Biochemist: What is the target, and where does the binder sit?

Structural biologist: It is a Streptomyces protein containing a TetR family regulator C-terminal domain. The site is mostly helical, with a short loop alongside. Every structure and binding outcome here is computed rather than measured.

Biochemist: The target sequence is: MDMIGDNLCRPGFRGCGFLNAAAEYPDPTHRVRVRIAEHRRWFHGVLRAVVRDAGHPDPERVARTLVVLRDGAMVGGYLDDPRAIRATLREAAENLLTS

The starting nanobody, numbered sequentially, is: QVQLVESGGGLVQAGGSLRLSCAVSGRTSLIISLGWFRQAPGKEREFVATIIRADDSTLYADSVKGRFTISRDTAKNMVFLQMNSLKIEDTALYYCAVEGFLFATPHMTPSTVDYWGQGTQVTVSS

Backbone model:
């Protein structure tokens, strides 16, 4: 059970299993959707804390932007070149933290 | 780029203790979690412990729970693994690992690790 999230959003493969699974289960109360929501709350919270600790004046907005970029990178890594997408995302995220 | 340098490995008798250290440097601002993995000869790299940067929450492999403690020193960008009550089966090459935001999960795995150290050998003798 603990490894399901890790296997669904792995580097270099078929996008993000959470995003794919959400498309299969439109009911937000379904067990899969609840697990996805828990992961996304954790991820957003961790990002907000990291951005705040880095001293950015608007950590909530930056964290939200990082989630969007990460979601886009998971799709882009599946459809395009995963190495290039990872490099682009890292650069964009670092620039965001310093802007 | 993030650089990880492990130290503190060595030879120790069963029942003994050892403390591993990992110095973390470079672009550390988007590190989400830090952890330790180990690899015995002929086996796959296995998870040992992780600590989440945001709140210092920890997770341990069942095989080390109660015996190993992960901790970090934020001011020095160091992460530690205190290993007590060592057993012969703890013999392995121990790797420091960091997970960036791209693939971050609550349960660090080899596939979610962004950067690995070179490893430090721990050998437990009878």
């Amino acid at each position: 059970m603990d490894m399901i999230g890790d296997n669904l959003c792995r580097p270099g493969f078929r996008g993000c299993g959470f995003l794919n699974a959400a498309a299969e289960y439109p009911d937000p109360t379904h067990r899969v959707r609840v697990r996805i929501a828990e992961h996304r709350r954790w991820f957003h919270g961790v990002l907000r804390a990291v951005v705040r600790d880095a001293g950015h004046p608007d950590p909530e907005r930056v964290a939200r932007t990082l989630v969007v970029l990460r979601d886009g990178a998971m799709v882009g890594g599946y459809l395009d070149d995963p190495r290039a997408i990872r490099a682009t995302l890292r650069e964009a995220a670092e620039n965001l933290l310093t802007s | 780029q993030v650089q990880l340098v492990e130290s503190g490995g060595g030879l120790v008798q069963a029942g003994g203790s050892l403390r591993l250290s990992c110095a973390v440097s470079g672009r550390t601002s988007l590190i989400i979690s830090l952890g330790w993995f180990r690899q015995a000869p002929g086996k796959e790299r296995e998870f040992v412990a992780t600590i989440i940067r945001a709140d210092d929450s920890t997770l341990y492999a069942d095989s080390v729970k109660g015996r190993f403690t992960i901790s970090r020193d934020t001011a020095k960008n160091m992460v530690f693994l205190q290993m007590n009550s060592l057993k012969i089966e703890d013999t392995a090459l121990y790797y420091c690992a960091v997970e960036g935001f791209l693939f971050a999960t609550p349960h660090m795995t080899p596939s979610t690790v962004d950067y690995w150290g070179q490893g430090t050998q721990v050998t437990v003798s009878s």

I'll call the best design so far the template. Binder F103, in CDR3, touches target R10, P11, M74 and R86. Is binding worse or better with F103->L?

Structural biologist: Neither; predicted binding is unchanged, so F103 stays. Leucine keeps only R10, but binder L102 picks up target P11, perhaps compensating.

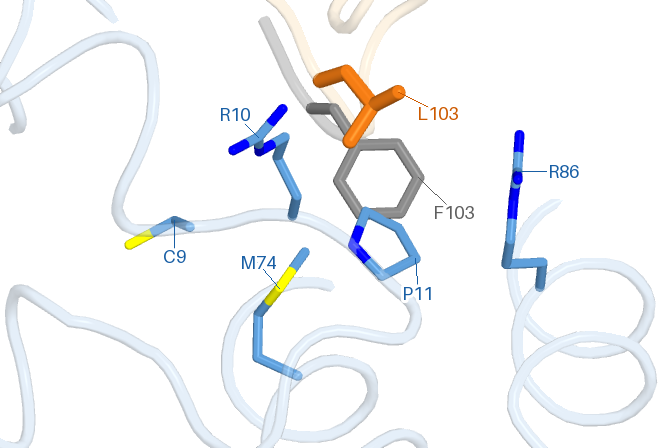
F103->L near target R10, P11, M74 and R86, with the old side chain gray, the new orange and target residues blue. Each close-up shows one of several predicted models, with close polar atoms joined by dashes; a bond that most other predictions lack is treated as absent in the text.

Biochemist: In CDR1, binder R27 forms a salt bridge with target E94. Binder L102 touches target M74, R86 and L89, and its backbone hydrogen-bonds to R70. Is the R27->K, L102->I variant a stronger binder?

Structural biologist: Yes, stronger by prediction, and it becomes the template. Lysine keeps the bridge. Isoleucine keeps the hydrogen bond and L89, trading M74 and R86 for F13. Its branching may fit better, but neither mutation can take sole credit.

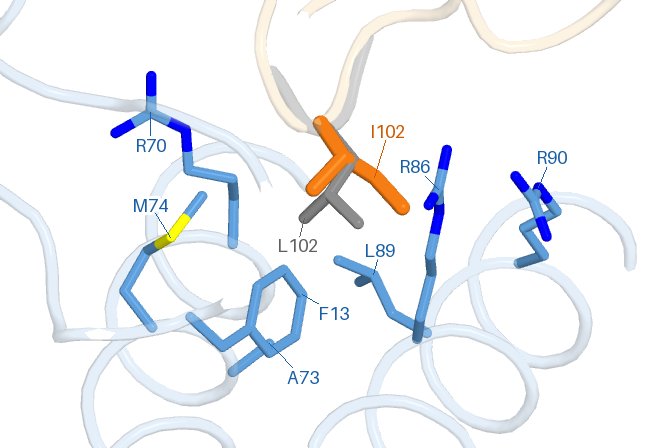
L102->I among target F13, R70, M74, R86 and L89.

Biochemist: Binder S29 grazes target V50, A54 and L97, while binder A104 rests on target W42 and F43. Does S29->T with A104->D strengthen the hold?

Structural biologist: No, predicted binding gets weaker. Threonine packs on A54 and L97. Aspartate hydrogen-bonds to target H39 and pairs with R70, but loses W42. Burying a charge beside aromatic rings may cost more than those bonds repay.

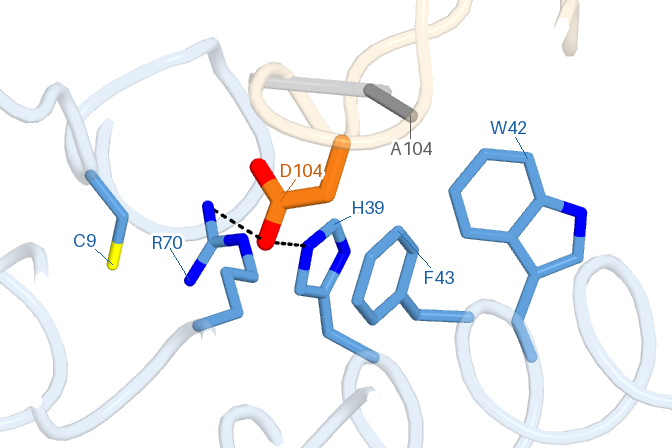
A104->D beside target H39, W42, F43 and R70.

Biochemist: Binder I32 touches target V46 and V50, and binder I52, in CDR2, touches W42. Binder T105 skims target H39 and W42, and binder D114 pairs with R86 and R90. Do I32->S, I52->P, T105->S and D114->V make a better binder?

Structural biologist: No, a far poorer one in the prediction, with no reliable placement on the target. Removing hydrophobic bulk and a charge partner together is a plausible cause.

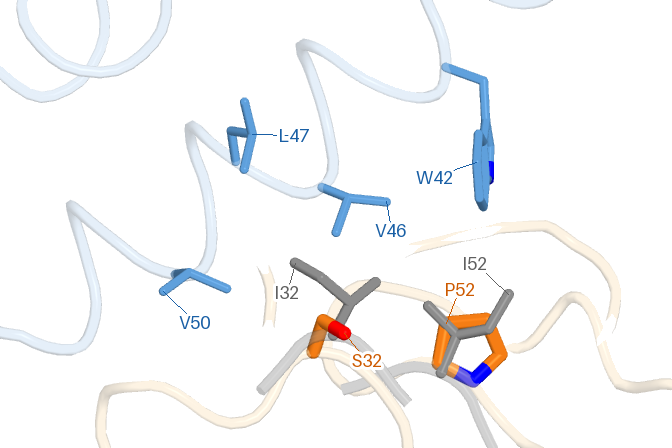
I32->S and I52->P near target W42, V46, L47 and V50.

Biochemist: Binder I31 only brushes target V50. Is I31->L beneficial, detrimental or neutral?

Structural biologist: Neutral, as modelled, so I31 stays. Leucine is just as peripheral, which probably explains the indifference.

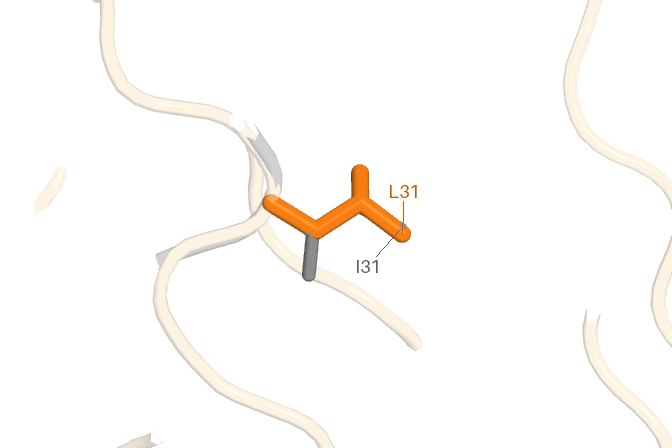
I31->L, with no target residue close enough to draw.

Biochemist: Binder F101 sits among target L47, L66, R70, L89 and A93. Binder F103 now touches target R10, P11, F13 and M74. Does F101->D with F103->H improve or worsen binding?

Structural biologist: It worsens predicted binding greatly, leaving no trustworthy pose. A carboxylate in that leucine-lined pocket is the likeliest problem, though histidine may contribute.

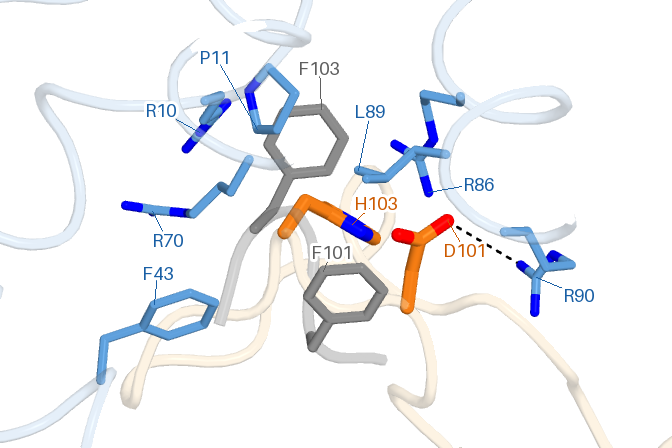
F101->D and F103->H near target R10, P11, R70 and L89.

Biochemist: Binder F101 occupies that pocket, while I102 touches target F13 and L89 and bonds to R70. Is binding worse or better with F101->H and I102->V?

Structural biologist: Much worse, by prediction, and the docking is uncertain. Histidine is more polar than phenylalanine and valine is smaller than isoleucine, so both could reduce hydrophobic burial.

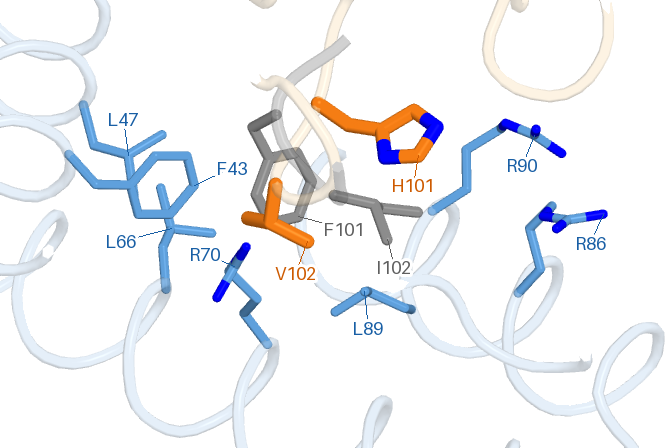
F101->H and I102->V near target L47, L66, R70 and L89.

Biochemist: Binder K27 pairs with target E94, S29 lies loosely by L97, I102 meets F13, L89 and R70, and H107 hydrogen-bonds to D6. Is the K27->R, S29->F, I102->L, H107->Y variant stronger?

Structural biologist: No, it is predicted to be far weaker, with no convincing arrangement. Two mutations merely restore starting residues, so I suspect the new aromatics, though no contacts are available to confirm that.

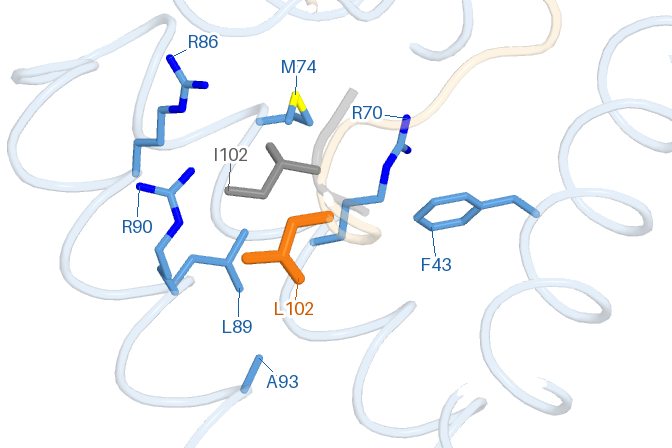
I102->L near target R70, M74, R86 and L89.

Biochemist: Back to binder F101, among target L47, L66, R70, L89 and A93. Does F101->W strengthen the hold?

Structural biologist: Yes, it strengthens predicted binding, and this becomes the template. Tryptophan touches the same residues, so its larger ring probably fills the pocket more completely. The gain belongs to this lone mutation, and comes despite losses elsewhere, including binder H107's hydrogen bond to target D6.

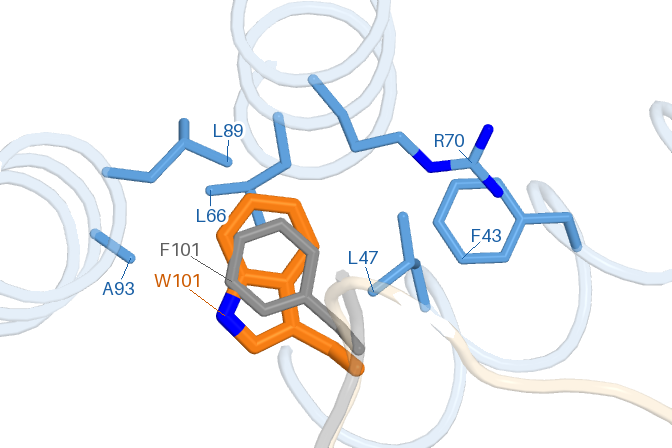
F101->W among target L47, L66, R70, L89 and A93.

Biochemist: Binder I32 lies on target V46 and V50, and binder P106 on target W42. Is the I32->L, P106->V version a better binder?

Structural biologist: No, it is modelled as far poorer. Both keep their partners and leucine adds target L47, although binder A104 loses W42. The contacts don't explain so large a drop.

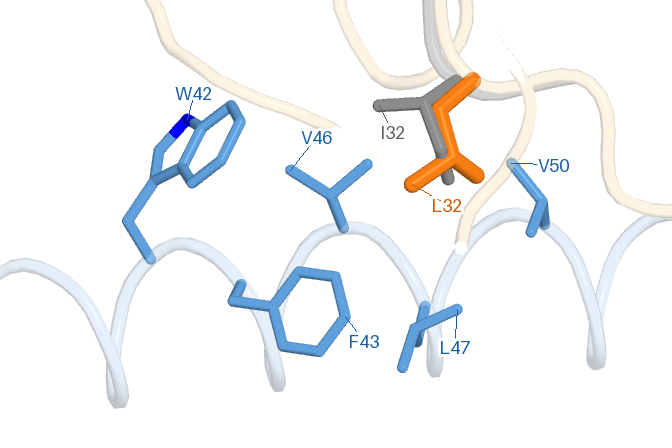
I32->L beside target W42, V46, L47 and V50.

Biochemist: Binder A104 packs against target W42 and F43, and binder H107 now hardly reaches target D6. Which label fits A104->S with H107->W: beneficial, detrimental or neutral?

Structural biologist: Detrimental, in the prediction. Serine only skims the aromatic pair, and tryptophan gains no real contact. A hydroxyl probably suits that nonpolar spot less well than a plain methyl.

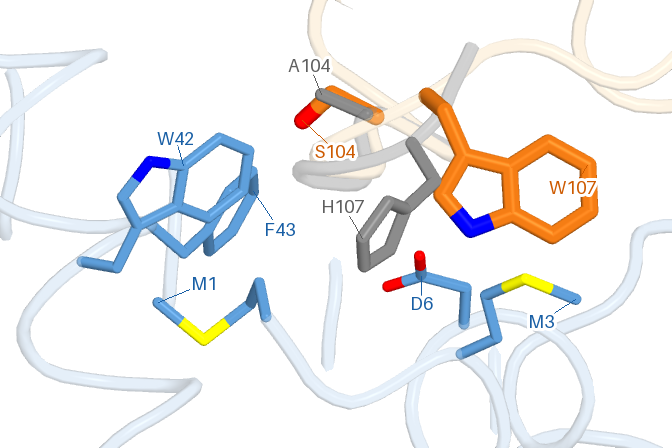
A104->S and H107->W near target D6, W42 and F43.

Biochemist: Binder S29 grazes target V50, A54 and L97, and binder S111 has no consistent partner. Does S29->N with S111->R improve or worsen binding?

Structural biologist: Neither; it looks neutral in the model, and the template stays. Asparagine touches target A54 and arginine touches target R10, where repulsion between like charges may offset the added packing.

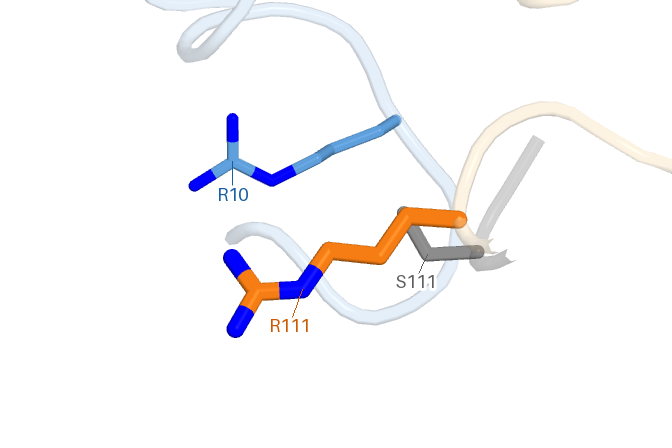
S111->R next to target R10.

Biochemist: Binder S29 is still loose, W101 fills its pocket, I102 meets target R70 and L89, and F103 covers target C9, R10, P11, M74 and R86. Is binding worse or better with S29->L, W101->L, I102->L and F103->E?

Structural biologist: It is predicted to be much worse. The leucines at 29 and 102 find some packing, but L101 loses target L66, L89 and A93. Glutamate keeps only R86, through a salt bridge. Giving up both rings probably outweighs these gains.

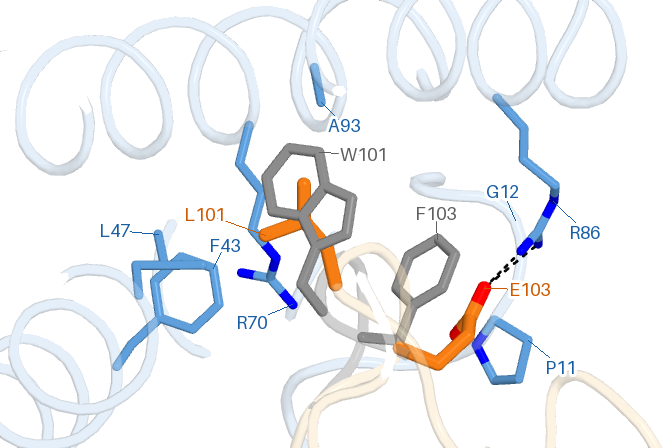
W101->L and F103->E near target P11, F43, L47, R70 and R86.

Biochemist: From the same template, take W101->L and F103->E with I52->E and P106->R. Binder I52 and P106 both touch target W42. Is that variant stronger?

Structural biologist: No, far weaker as computed. Binder E52 loses steady contact, and L101 holds only target L47 and L66. Binder E103 pairs with target R86, and R106 pairs with D6 while keeping W42. Again, salt bridges seem unable to replace hydrophobic packing.

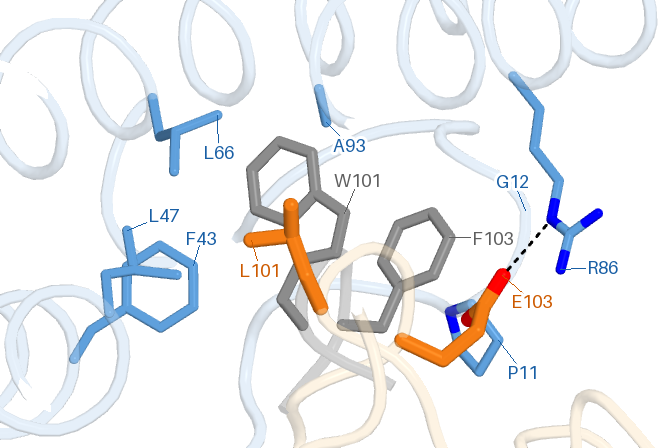
W101->L and F103->E near target P11, L47, L66 and R86.

Biochemist: Binder S29 sits lightly by target A54 and L97, and binder A104 against target W42 and F43. Does S29->K with A104->G strengthen the hold?

Structural biologist: No, modelled binding gets weaker. Lysine packs on A54 and L97, but glycine scarcely reaches the aromatics. Losing the methyl may leave a gap and loosen CDR3.

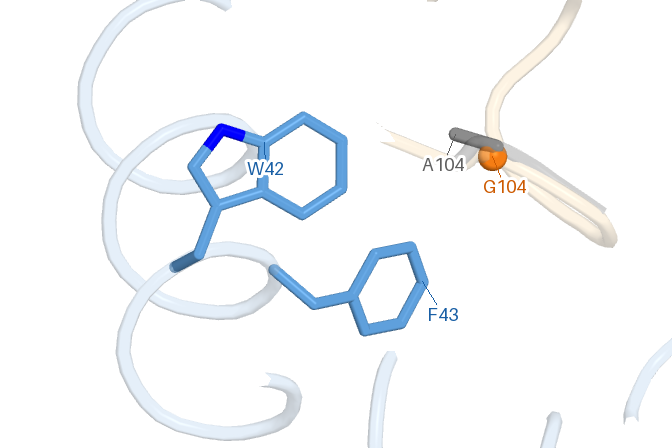
A104->G beside target W42 and F43.

Biochemist: Binder I31 brushes target V50, I32 touches V46 and V50, I52 touches W42, and F103 covers the C9 to P11 loop, M74 and R86. Do I31->D, I32->L, I52->T and F103->V give a better binder?

Structural biologist: No, a much poorer one is predicted, without a dependable pose. Hydrophobic packing may suffer in all three CDRs, but I can't separate the causes.

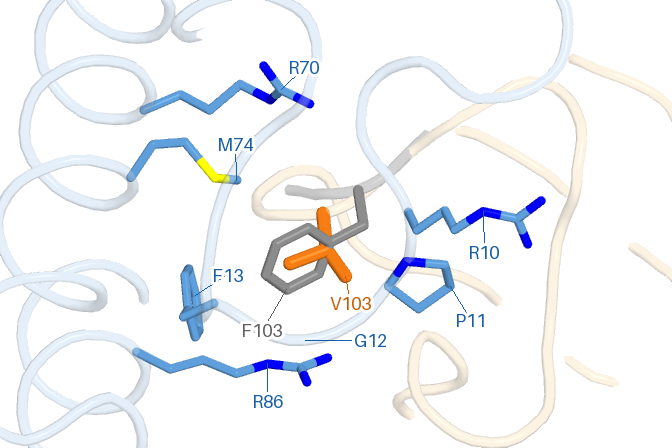
F103->V near target R10, P11, M74 and R86.

Biochemist: Binder K27 pairs with target E94, S29 grazes target V50, A54 and L97, E99 has no steady partner, and P106 touches target W42. Are K27->R, S29->R, E99->Q and P106->R together beneficial, detrimental or neutral?

Structural biologist: Beneficial, by prediction, giving a new template. Binder R29 packs on target A54 and L97 and takes over the E94 salt bridge, while R27 still touches E94. Binder R106 keeps W42, and Q99 remains unengaged. Arginine at 29 plausibly helps by combining packing with a charge pair, though no variant isolates it.

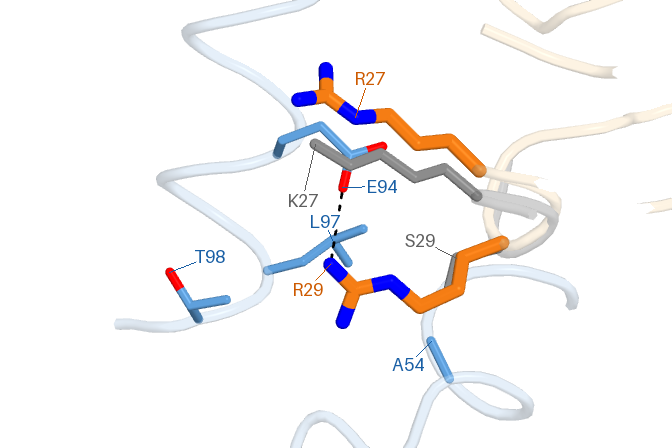
S29->R and K27->R near target A54, E94, L97 and T98.

Biochemist: Binder R27 now simply rests against target E94. Does R27->N improve or worsen binding?

Structural biologist: Neither; the prediction is neutral, so R27 stays. Asparagine hydrogen-bonds to E94. With binder R29 supplying the salt bridge, a charge at 27 seems dispensable.

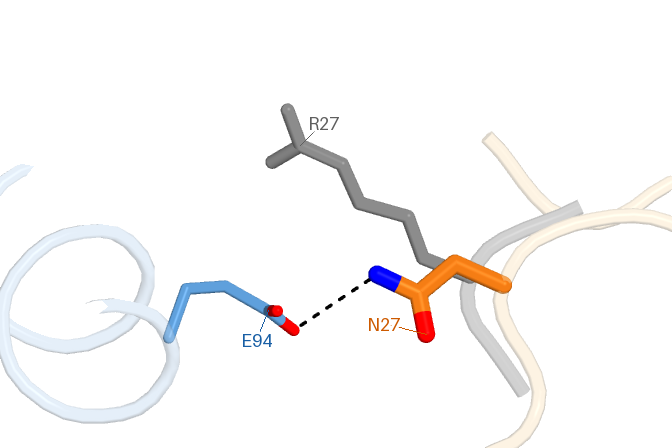
R27->N beside target E94.

Biochemist: Binder A104 touches target W42 and F43, and binder T105 touches target D6. Is binding worse or better with A104->G and T105->I?

Structural biologist: Worse, as modelled. Both new residues make only glancing contacts, and binder I32 slips off target W42 and V50. The missing methyl is again a suspect, though isoleucine may also be a poor neighbour for aspartate.

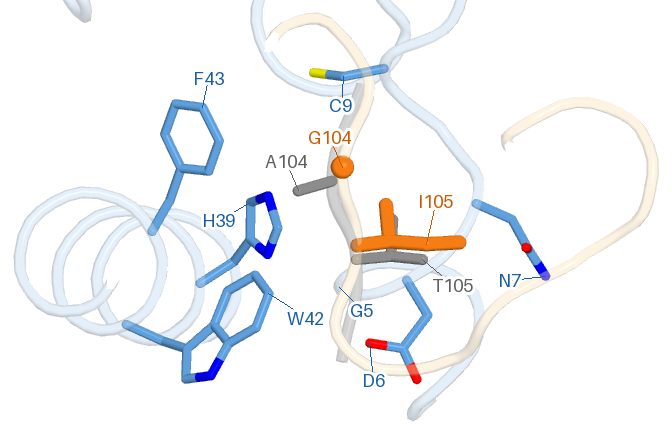
A104->G and T105->I near target D6, H39, W42 and F43.

Biochemist: Which design is best overall?

Structural biologist: The one carrying S29->R, E99->Q, F101->W, L102->I and P106->R, with position 27 back at its original arginine. It is predicted to bind far better than the start, with moderate confidence in the interface.

Its sequence is: QVQLVESGGGLVQAGGSLRLSCAVSGRTRLIISLGWFRQAPGKEREFVATIIRADDSTLYADSVKGRFTISRDTAKNMVFLQMNSLKIEDTALYYCAVQGWIFATRHMTPSTVDYWGQGTQVTVSS

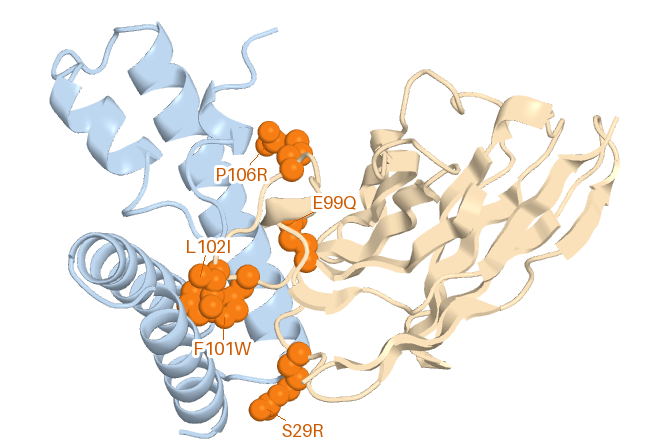
The final complex, with the target pale blue, the binder pale orange and side chains that differ from the start as orange spheres.

Biochemist: So what does this target want from a binder?

Structural biologist: The predictions favor a hydrophobic core built on CDR3. The clearest preference is a large aromatic at binder 101, with tryptophan the best tried, in the pocket of target L47, L66, R70, L89 and A93. Beside it they favor isoleucine at 102, its backbone bonded to target R70, and a hydrophobic residue at 103, where phenylalanine and leucine both serve.

Alanine suits binder 104, against target W42 and F43: every variant replacing it fares worse, though each carries other mutations. With the same caveat, the predictions favor keeping binder I32 and I52 over target W42, V46 and V50. At the rim, the best design pairs binder R29 with target E94 and binder D114 with target R90, while positions 27 and 31 tolerate some change.

They argue against polar or smaller residues at 101, acidic ones at 103 or 104, and trading hydrophobic packing for salt bridges.